# Tuning a nanobody against a YcgL domain protein

The target is the YcgL domain-containing protein COC09_02890, from a Gammaproteobacteria bacterium, and the binder is a 125-residue nanobody. Every structure and binding effect here is computed, not measured.

Target sequence: MTTQTERTCEIYRCSYKEGMYLYIDKKDKLDDLPDALKKKIGQPELSMTLTITAETKLANANPKAILAALDTQGFYLQMPINPIDYMQEVNEQNYFLGKESG

Starting nanobody: QVQLQESGGGLVQAGGSLRLSCAASGGKVSDYIWGWFRQAPGKEREFVAASAGIRGKTYYADSVRGRFTISRDNAKNTVYLEMNSLKPEDTAVYYCAAVDILTLFSLSPEGYSFWGQGTQVTVSS

Here is the predicted structure of the unmutated complex.
């Protein structure tokens, strides 16, 4: 017996970092998570409940990897792309806009 | 940092049973992935069993499946390896190992950060 073909998941936005999301099976409870994981995610806020299969289309996430992680570790932690690179891109855009107008 | 101490090893006749214990200190059992490994003389350390994830899902090497059971006791902060139907080829030093639960699960020794000192299990024919 291997990875389940579908799971109903709760997806939480995590306050520790913008763009961080926690996926857990709907049957599991946030209060029962290990202390190490609770520290890592900060204050979670439920974003949605979704049934995920290997064919589910997700922005910035691989459904097969999510299902595998839920089967083995019991959670999937989606990390932001790179907040430092994102902030640098925004600052560069603002800098160039200032130069064009000034 | 979690520190690990194995106990429960010894000499046993083939067909017998032993229970190994891995007492943890400086960290909670629930915050780690746990593994048991063994090393016979002249051989590389090999995977025996693991308990991973938030539900403690268990994994076993094919050579021990059905005979060995890994378990965790959060109240005693201890991980166990119950070994039944022991065979001479089970003779080895047994090590418990741990790694942060946030780490990607692995069956190889290099996937684990913390190790006990080992306990000898000898199975006579």
């Amino acid at each position: 017996m291997t990875t389940q073909t579908e799971r109903t998941c709760e997806i939480y936005r995590c306050s520790y970092k913008e763009g961080m999301y926690l996926y857990i099976d709907k049957k599991d409870k946030l209060d029962d998570l290990p202390d190490a994981l609770k520290k890592k995610i900060g204050q979670p806020e439920l974003s949605m409940t979704l049934t995920i299969t290997a064919e589910t289309k997700l922005a910035n996430a691989n459904p097969k990897a999510i299902l595998a992680a839920l089967d083995t570790q019991g959670f999937y932690l989606q990390m932001p792309i790179n907040p430092i690179d994102y902030m640098q891109e925004v600052n560069e855009q603002n800098y160039f806009l200032g130069k064009e107008s000034g | 940092q979690v520190q690990l101490q194995e106990s429960g090893g010894g000499l046993v006749q083939a067909g017998g049973s032993l229970r190994l214990s891995c007492a943890a200190s400086g960290g909670k059992v629930s915050d780690y992935i746990w593994g048991w490994f063994r090393q016979a003389p002249g051989k590389e350390r090999e995977f025996v069993a693991a308990s991973a994830g938030i539900r403690g899902k268990t994994y076993y090497a094919d050579s021990v499946r059905g005979r060995f059971t890994i378990s965790r006791d959060n109240a005693k902060n201890t991980v166990y390896l119950e070994m039944n139907s022991l065979k001479p080829e089970d003779t080895a030093v047994y090590y418990c190992a741990a790694v942060d639960i946030l780490t990607l699960f692995s069956l190889s020794p290099e996937g684990y950060s913390f190790w006990g000192q080992g306990t000898q299990v000898t199975v006579s024919s």

Numbering is sequential along each chain, not by an antibody scheme. In the starting model, CDR1 meets a target helix: K28 forms a salt bridge with D35, while D31 hydrogen-bonds to the backbone of D35 and A36. In CDR2, I54 nestles against the target's L33, P34, G74 and F75, and R55 and K57 pair with its D28 and D71. From CDR3, I101 rests on the target's P34, L102 lies against L37, K40 and F75, and T103 makes a backbone hydrogen bond to Q73.

Each trial mutates the incumbent, the best design so far, and is judged against it.

## Trial 1: A52I

Carrying A52I, the nanobody is predicted to be a stronger binder than the starting design. The CDR2 alanine only grazes the target's T72, whereas isoleucine packs against it. The larger hydrophobic side chain plausibly fills spare room beside the threonine. A52I becomes the incumbent.

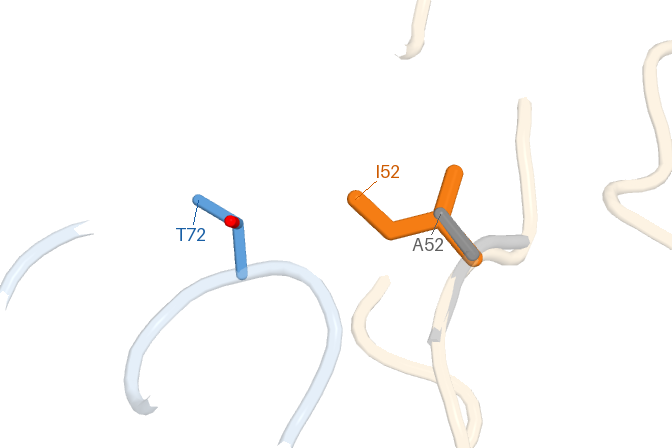
A52I beside target T72, with the old side chain in gray, the new one in orange and target residues in blue. The close-ups each come from a single predicted structure, whose polar contacts are dashed; the text goes by what most predictions agree on, which may be fewer bonds.

## Trial 2: R55Q/I101F/L104F

The R55Q/I101F/L104F variant has far lower predicted affinity than the incumbent, and no reliable pose emerges. In CDR2, R55 bonds to the target's D28 and the backbone of L70. In CDR3, I101 rests on target P34 and L104 brushes Q73. Removing a charge and adding two bulky rings could each matter, so the blame cannot be assigned.

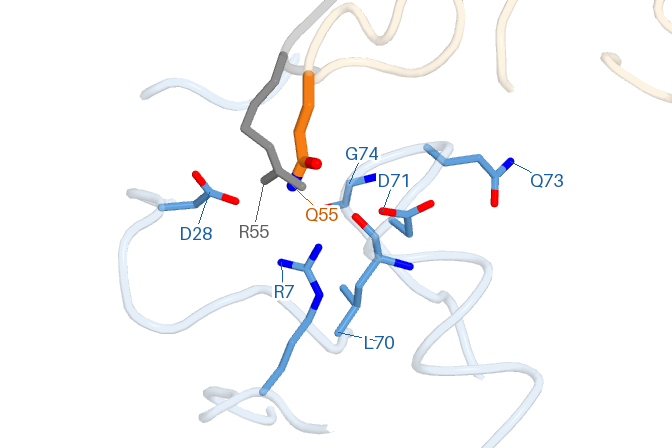
R55Q laid onto the earlier pose, near target R7, D28 and L70.

## Trial 3: I54L

For the I54L variant, modelled binding deteriorates sharply. Isoleucine fits against the target's L33, P34, G74 and F75 while its backbone hydrogen-bonds to that of Q73. Leucine is just as large and about as greasy, yet gives no convincing complex, which suggests that the position of the branch matters here.

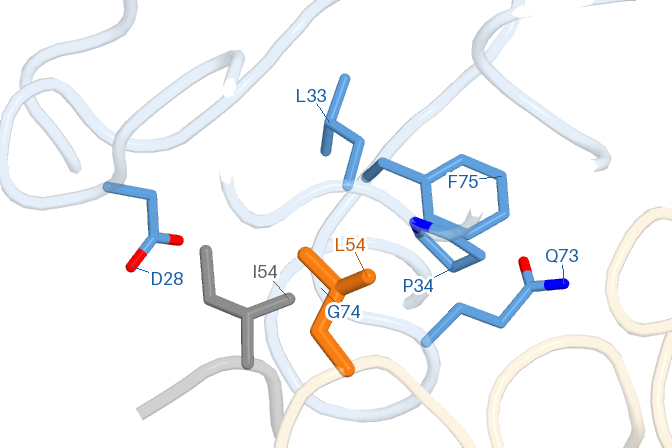
I54L among target L33, P34, G74 and F75.

## Trial 4: R55K

Predicted affinity after R55K stands far below the incumbent's, with no dependable pose. Arginine pairs with the target's D28 and reaches the L70 backbone, despite lying near the positive R7. Lysine keeps the charge but lacks the flat hydrogen-bonding head, so charge alone appears insufficient.

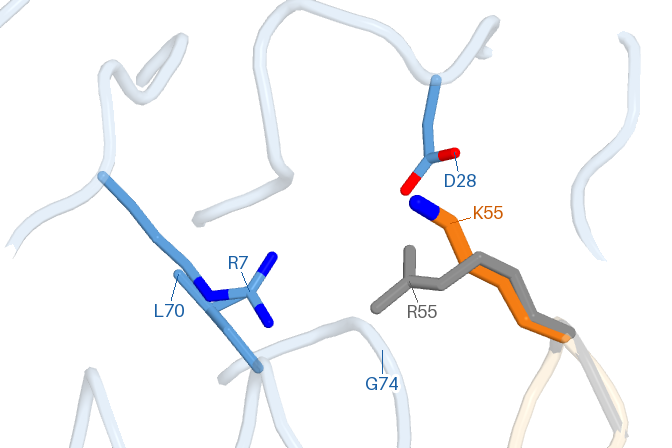
R55K laid onto the earlier pose, with target R7, D28, L70 and G74.

## Trial 5: I54K

With I54K, the nanobody is expected to be a much weaker binder, and its placement becomes uncertain. A long, charged side chain replaces the compact one lying on the target's P34 and F75. That largely nonpolar patch likely suits isoleucine's shape and chemistry better.

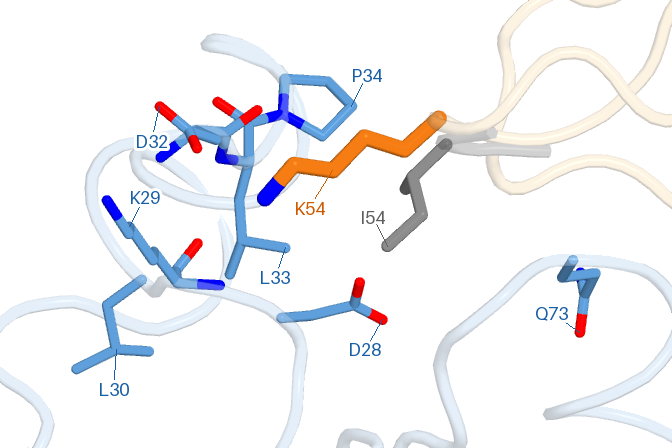
I54K laid onto the earlier pose, near target D28, L33 and P34.

## Trial 6: I52F/L102R/L104V

Variant I52F/L102R/L104V has much lower predicted affinity and no credible pose. It alters the residues touching the target's T72, its L37/K40/F75 patch and, lightly, Q73. An arginine at binder position 102 might be repelled by target K40, but the mutations are not tested separately.

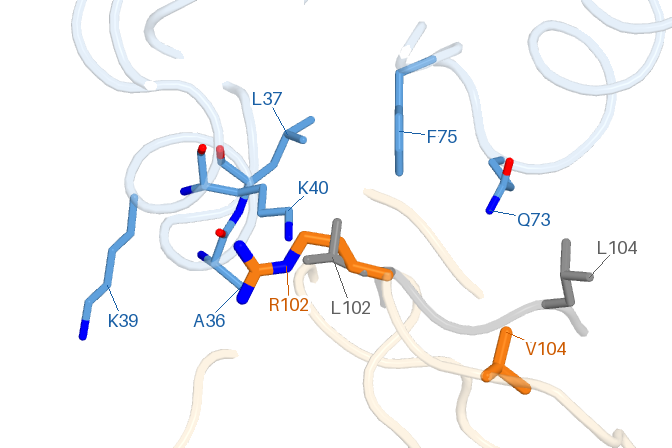
L102R and L104V laid onto the earlier pose, near target L37, K40, Q73 and F75.

## Trial 7: D31R/I54L/K57Y

For D31R/I54L/K57Y, predicted binding falls off steeply, and no trustworthy complex forms. The binder gives up the aspartate that bonds to the backbone of target D35 and A36, and the lysine that pairs with D71. Since I54L alone already loses the pose, this says little about the other two.

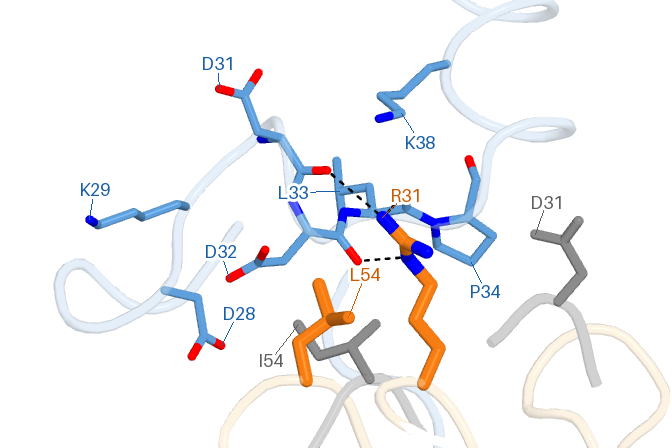
I54L and D31R, with target residues including D28, L33, P34 and K38.

## Trial 8: K57Y

Computed affinity after K57Y sits far below the incumbent's. Tyrosine cannot reproduce this CDR2 lysine's salt bridge to the target's D71, and no clear pose remains. The charge pair probably helps anchor the loop, though the ring's bulk may also interfere.

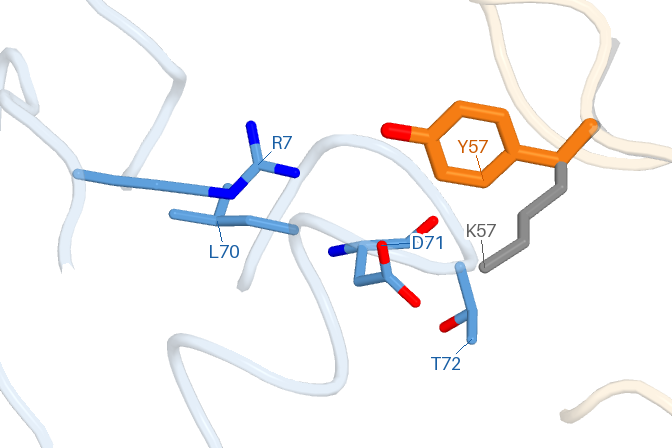
K57Y laid onto the earlier pose, near target D71 and T72.

## Trial 9: R55H

Carrying R55H, the nanobody is predicted to be a stronger binder than the incumbent. Histidine trades the salt bridge with target D28 for a hydrogen bond, and drops both the bond to the L70 backbone and the like-charge encounter with R7. A short, mostly neutral ring may satisfy D28 without repelling R7, which lysine is unlikely to manage. R55H is carried forward.

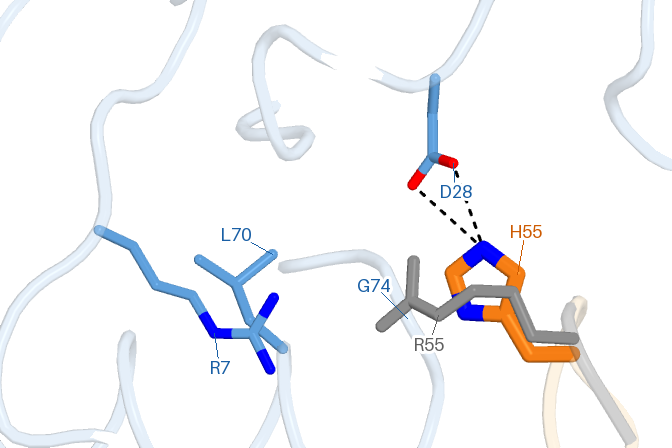
R55H with target R7, D28, L70 and G74.

## Trial 10: L104R

The L104R variant has about the same predicted affinity as the incumbent. Neither leucine nor arginine holds a lasting contact with the target from this CDR3 position, which may be why so large a chemical change goes unnoticed. The incumbent stays.

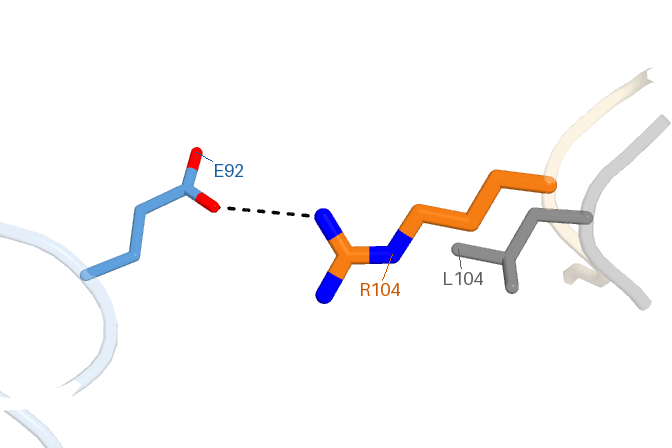
L104R with target E92.

## Trial 11: G53L

For G53L, binding is expected to weaken greatly, and the nanobody finds no settled pose. This CDR2 glycine just skims the target's T72 and Q73. There may be no room for a side chain, or the loop may need a backbone shape that glycine adopts most easily.

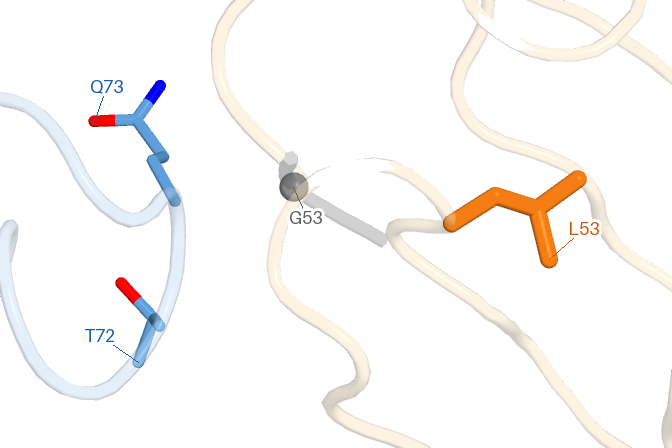
G53L laid onto the earlier pose, beside target T72 and Q73.

## Trial 12: I52F/G53Q/I54L

Predicted affinity after I52F/G53Q/I54L stands far below the incumbent's, without a reliable pose. The mutations rebuild the CDR2 stretch facing target P34 and T72 through F75. Positions 53 and 54 have each proved sensitive alone, so the phenylalanine's own effect stays unknown.

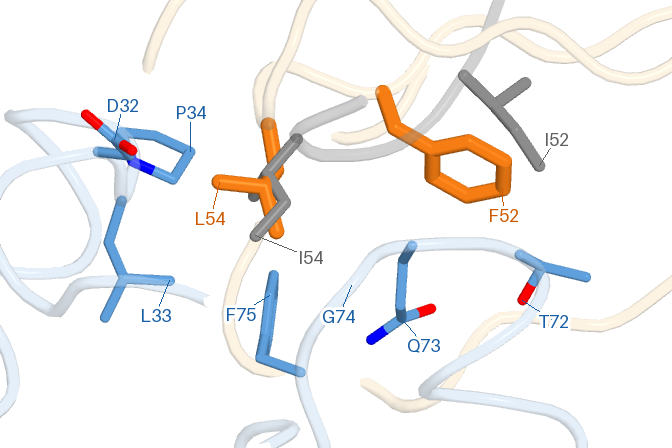
I54L and I52F near target P34, T72, Q73 and F75.

## Trial 13: G53N/Y59S/L102M

With G53N/Y59S/L102M, the nanobody is modelled as a far weaker binder, and its position is unresolved. In the incumbent, G53 and Y59 lightly touch the target's T72, while L102 lies on L37, K40 and F75. Losing the glycine is a plausible cause, though the other mutations may contribute.

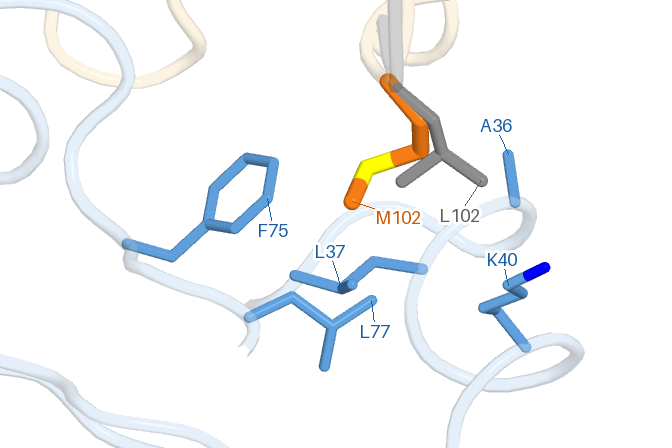
L102M laid onto the earlier pose, near target L37, K40 and F75.

## Trial 14: D100S/T103E/F105P

Variant D100S/T103E/F105P has higher predicted affinity than the incumbent. In CDR3, P105 packs against the target's Q73, where phenylalanine had no stable contact. S100 loses the aspartate's faint touch on target A36, and E103 grazes Q73 as threonine did. The pose shifts, and binder L102 leaves target F75.

Proline may stiffen the loop in a useful shape, but the credit belongs to the set. All three mutations are kept.

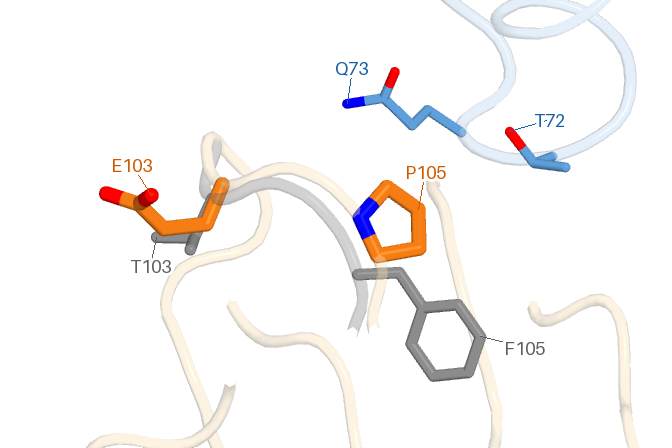
F105P and T103E beside target T72 and Q73.

## Trial 15: I33N/E103D/L104R

For I33N/E103D/L104R, computed binding improves. L104 only brushed the target's Q73, but R104 reaches a helix, hydrogen-bonding to Q88, forming a salt bridge with E92 and packing against both. Binder position 33, in CDR1, still has no steady contact, and D103 still skims Q73. Elsewhere, the binder's T58 and Y60 engage target S101, and L107 meets Y95.

L104R made little difference in trial 10, so the remodelled CDR3 or the accompanying mutations may be what lets arginine reach this acidic helix. The triple mutant becomes the incumbent.

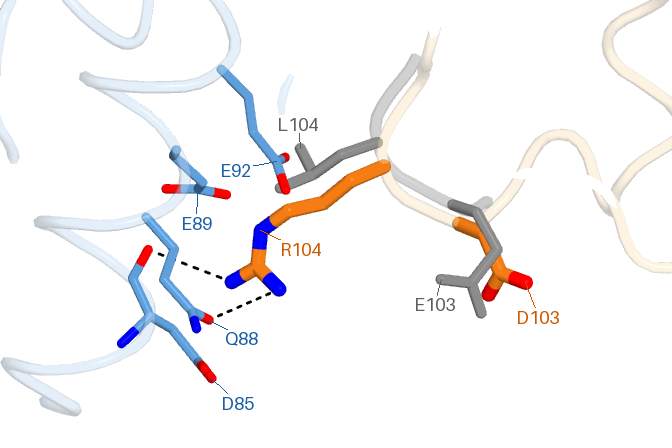
L104R and E103D near target D85, Q88, E89 and E92, with the old binder laid onto the new pose.

## Trial 16: K28L/I54Q/S106L

Modelled affinity after K28L/I54Q/S106L stands below the incumbent's. The binder's L28 cannot keep lysine's salt bridge with target D35, and L106 loses serine's light touch on F96. Q54 gains hydrogen bonds to the target's D28 and G74 backbone but no longer packs on F75.

The pose also shifts, separating binder K57 from target E100 and T58 from S101. The new polar bonds apparently do not repay these combined losses.

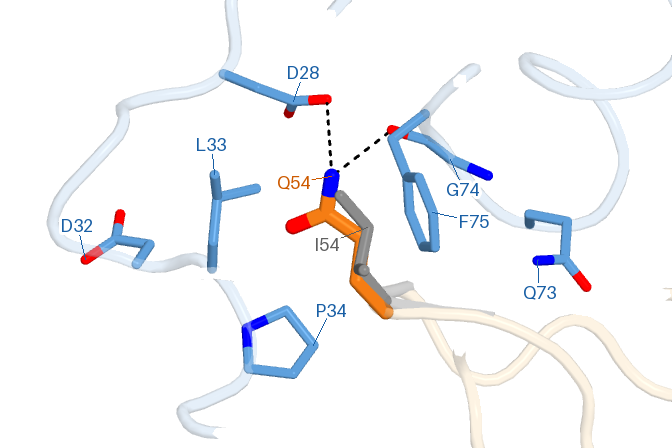
I54Q among target D28, P34, Q73, G74 and F75.

## Trial 17: G53Y/L102I/P105L

Carrying G53Y/L102I/P105L, the nanobody is predicted to be a far weaker binder and has no convincing pose. A large ring replaces the glycine beside target T72 and Q73, while the other mutations reshape the side chains on L37/K40 and Q73/F96. The result fits the earlier sensitivity of G53 but isolates nothing.

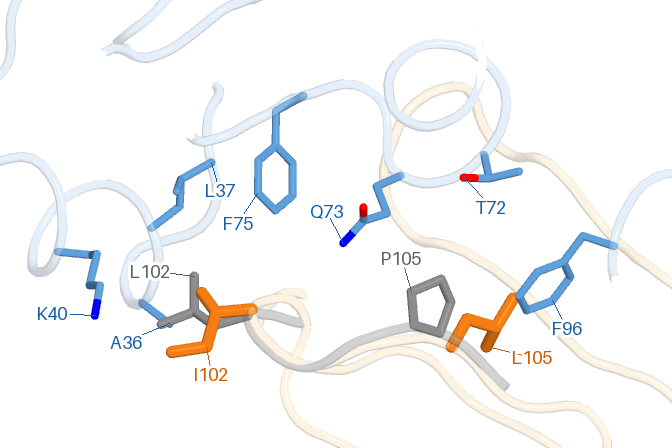
L102I and P105L laid onto the earlier pose, near target L37, K40, Q73 and F96.

## The resulting design

The best design is the incumbent from trial 15, carrying I33N/A52I/R55H/D100S/T103D/L104R/F105P. It is predicted to bind far better than the starting nanobody, with a confidently modelled interface.

Final sequence: QVQLQESGGGLVQAGGSLRLSCAASGGKVSDYNWGWFRQAPGKEREFVAASIGIHGKTYYADSVRGRFTISRDNAKNTVYLEMNSLKPEDTAVYYCAAVSILDRPSLSPEGYSFWGQGTQVTVSS

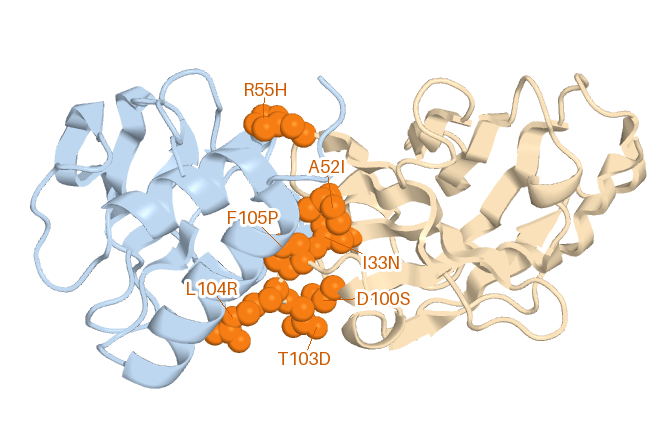
The final complex, with the target in pale blue, the binder in pale orange and side chains that differ from the start as orange spheres.

## What this target wants

The predictions favor a precisely fitted CDR2: isoleucine at 52 near the target's T72, glycine at 53, and isoleucine at 54 against P34, G74 and F75. Histidine at 55 suits target D28 better than arginine or lysine does, and lysine at 57 pairs with D71 and E100.

In CDR3, they favor aliphatic I101 and L102 on the target's P34, L37 and K40, proline at 105 against Q73 and F96, and arginine at 104 where it can reach Q88 and E92. This support comes from contacts and combined mutations, as does the case for keeping CDR1's K28 and D31 on target D35 and A36. The binder's T58, Y59, Y60, R65 and L107 extend the interface over the target's C-terminal stretch, from Y95 to S101.

The models argue against adding a side chain at 53, putting leucine or lysine at 54, or replacing K57 with tyrosine. Even swaps that look conservative, such as I54L and R55K, are predicted to cost a great deal.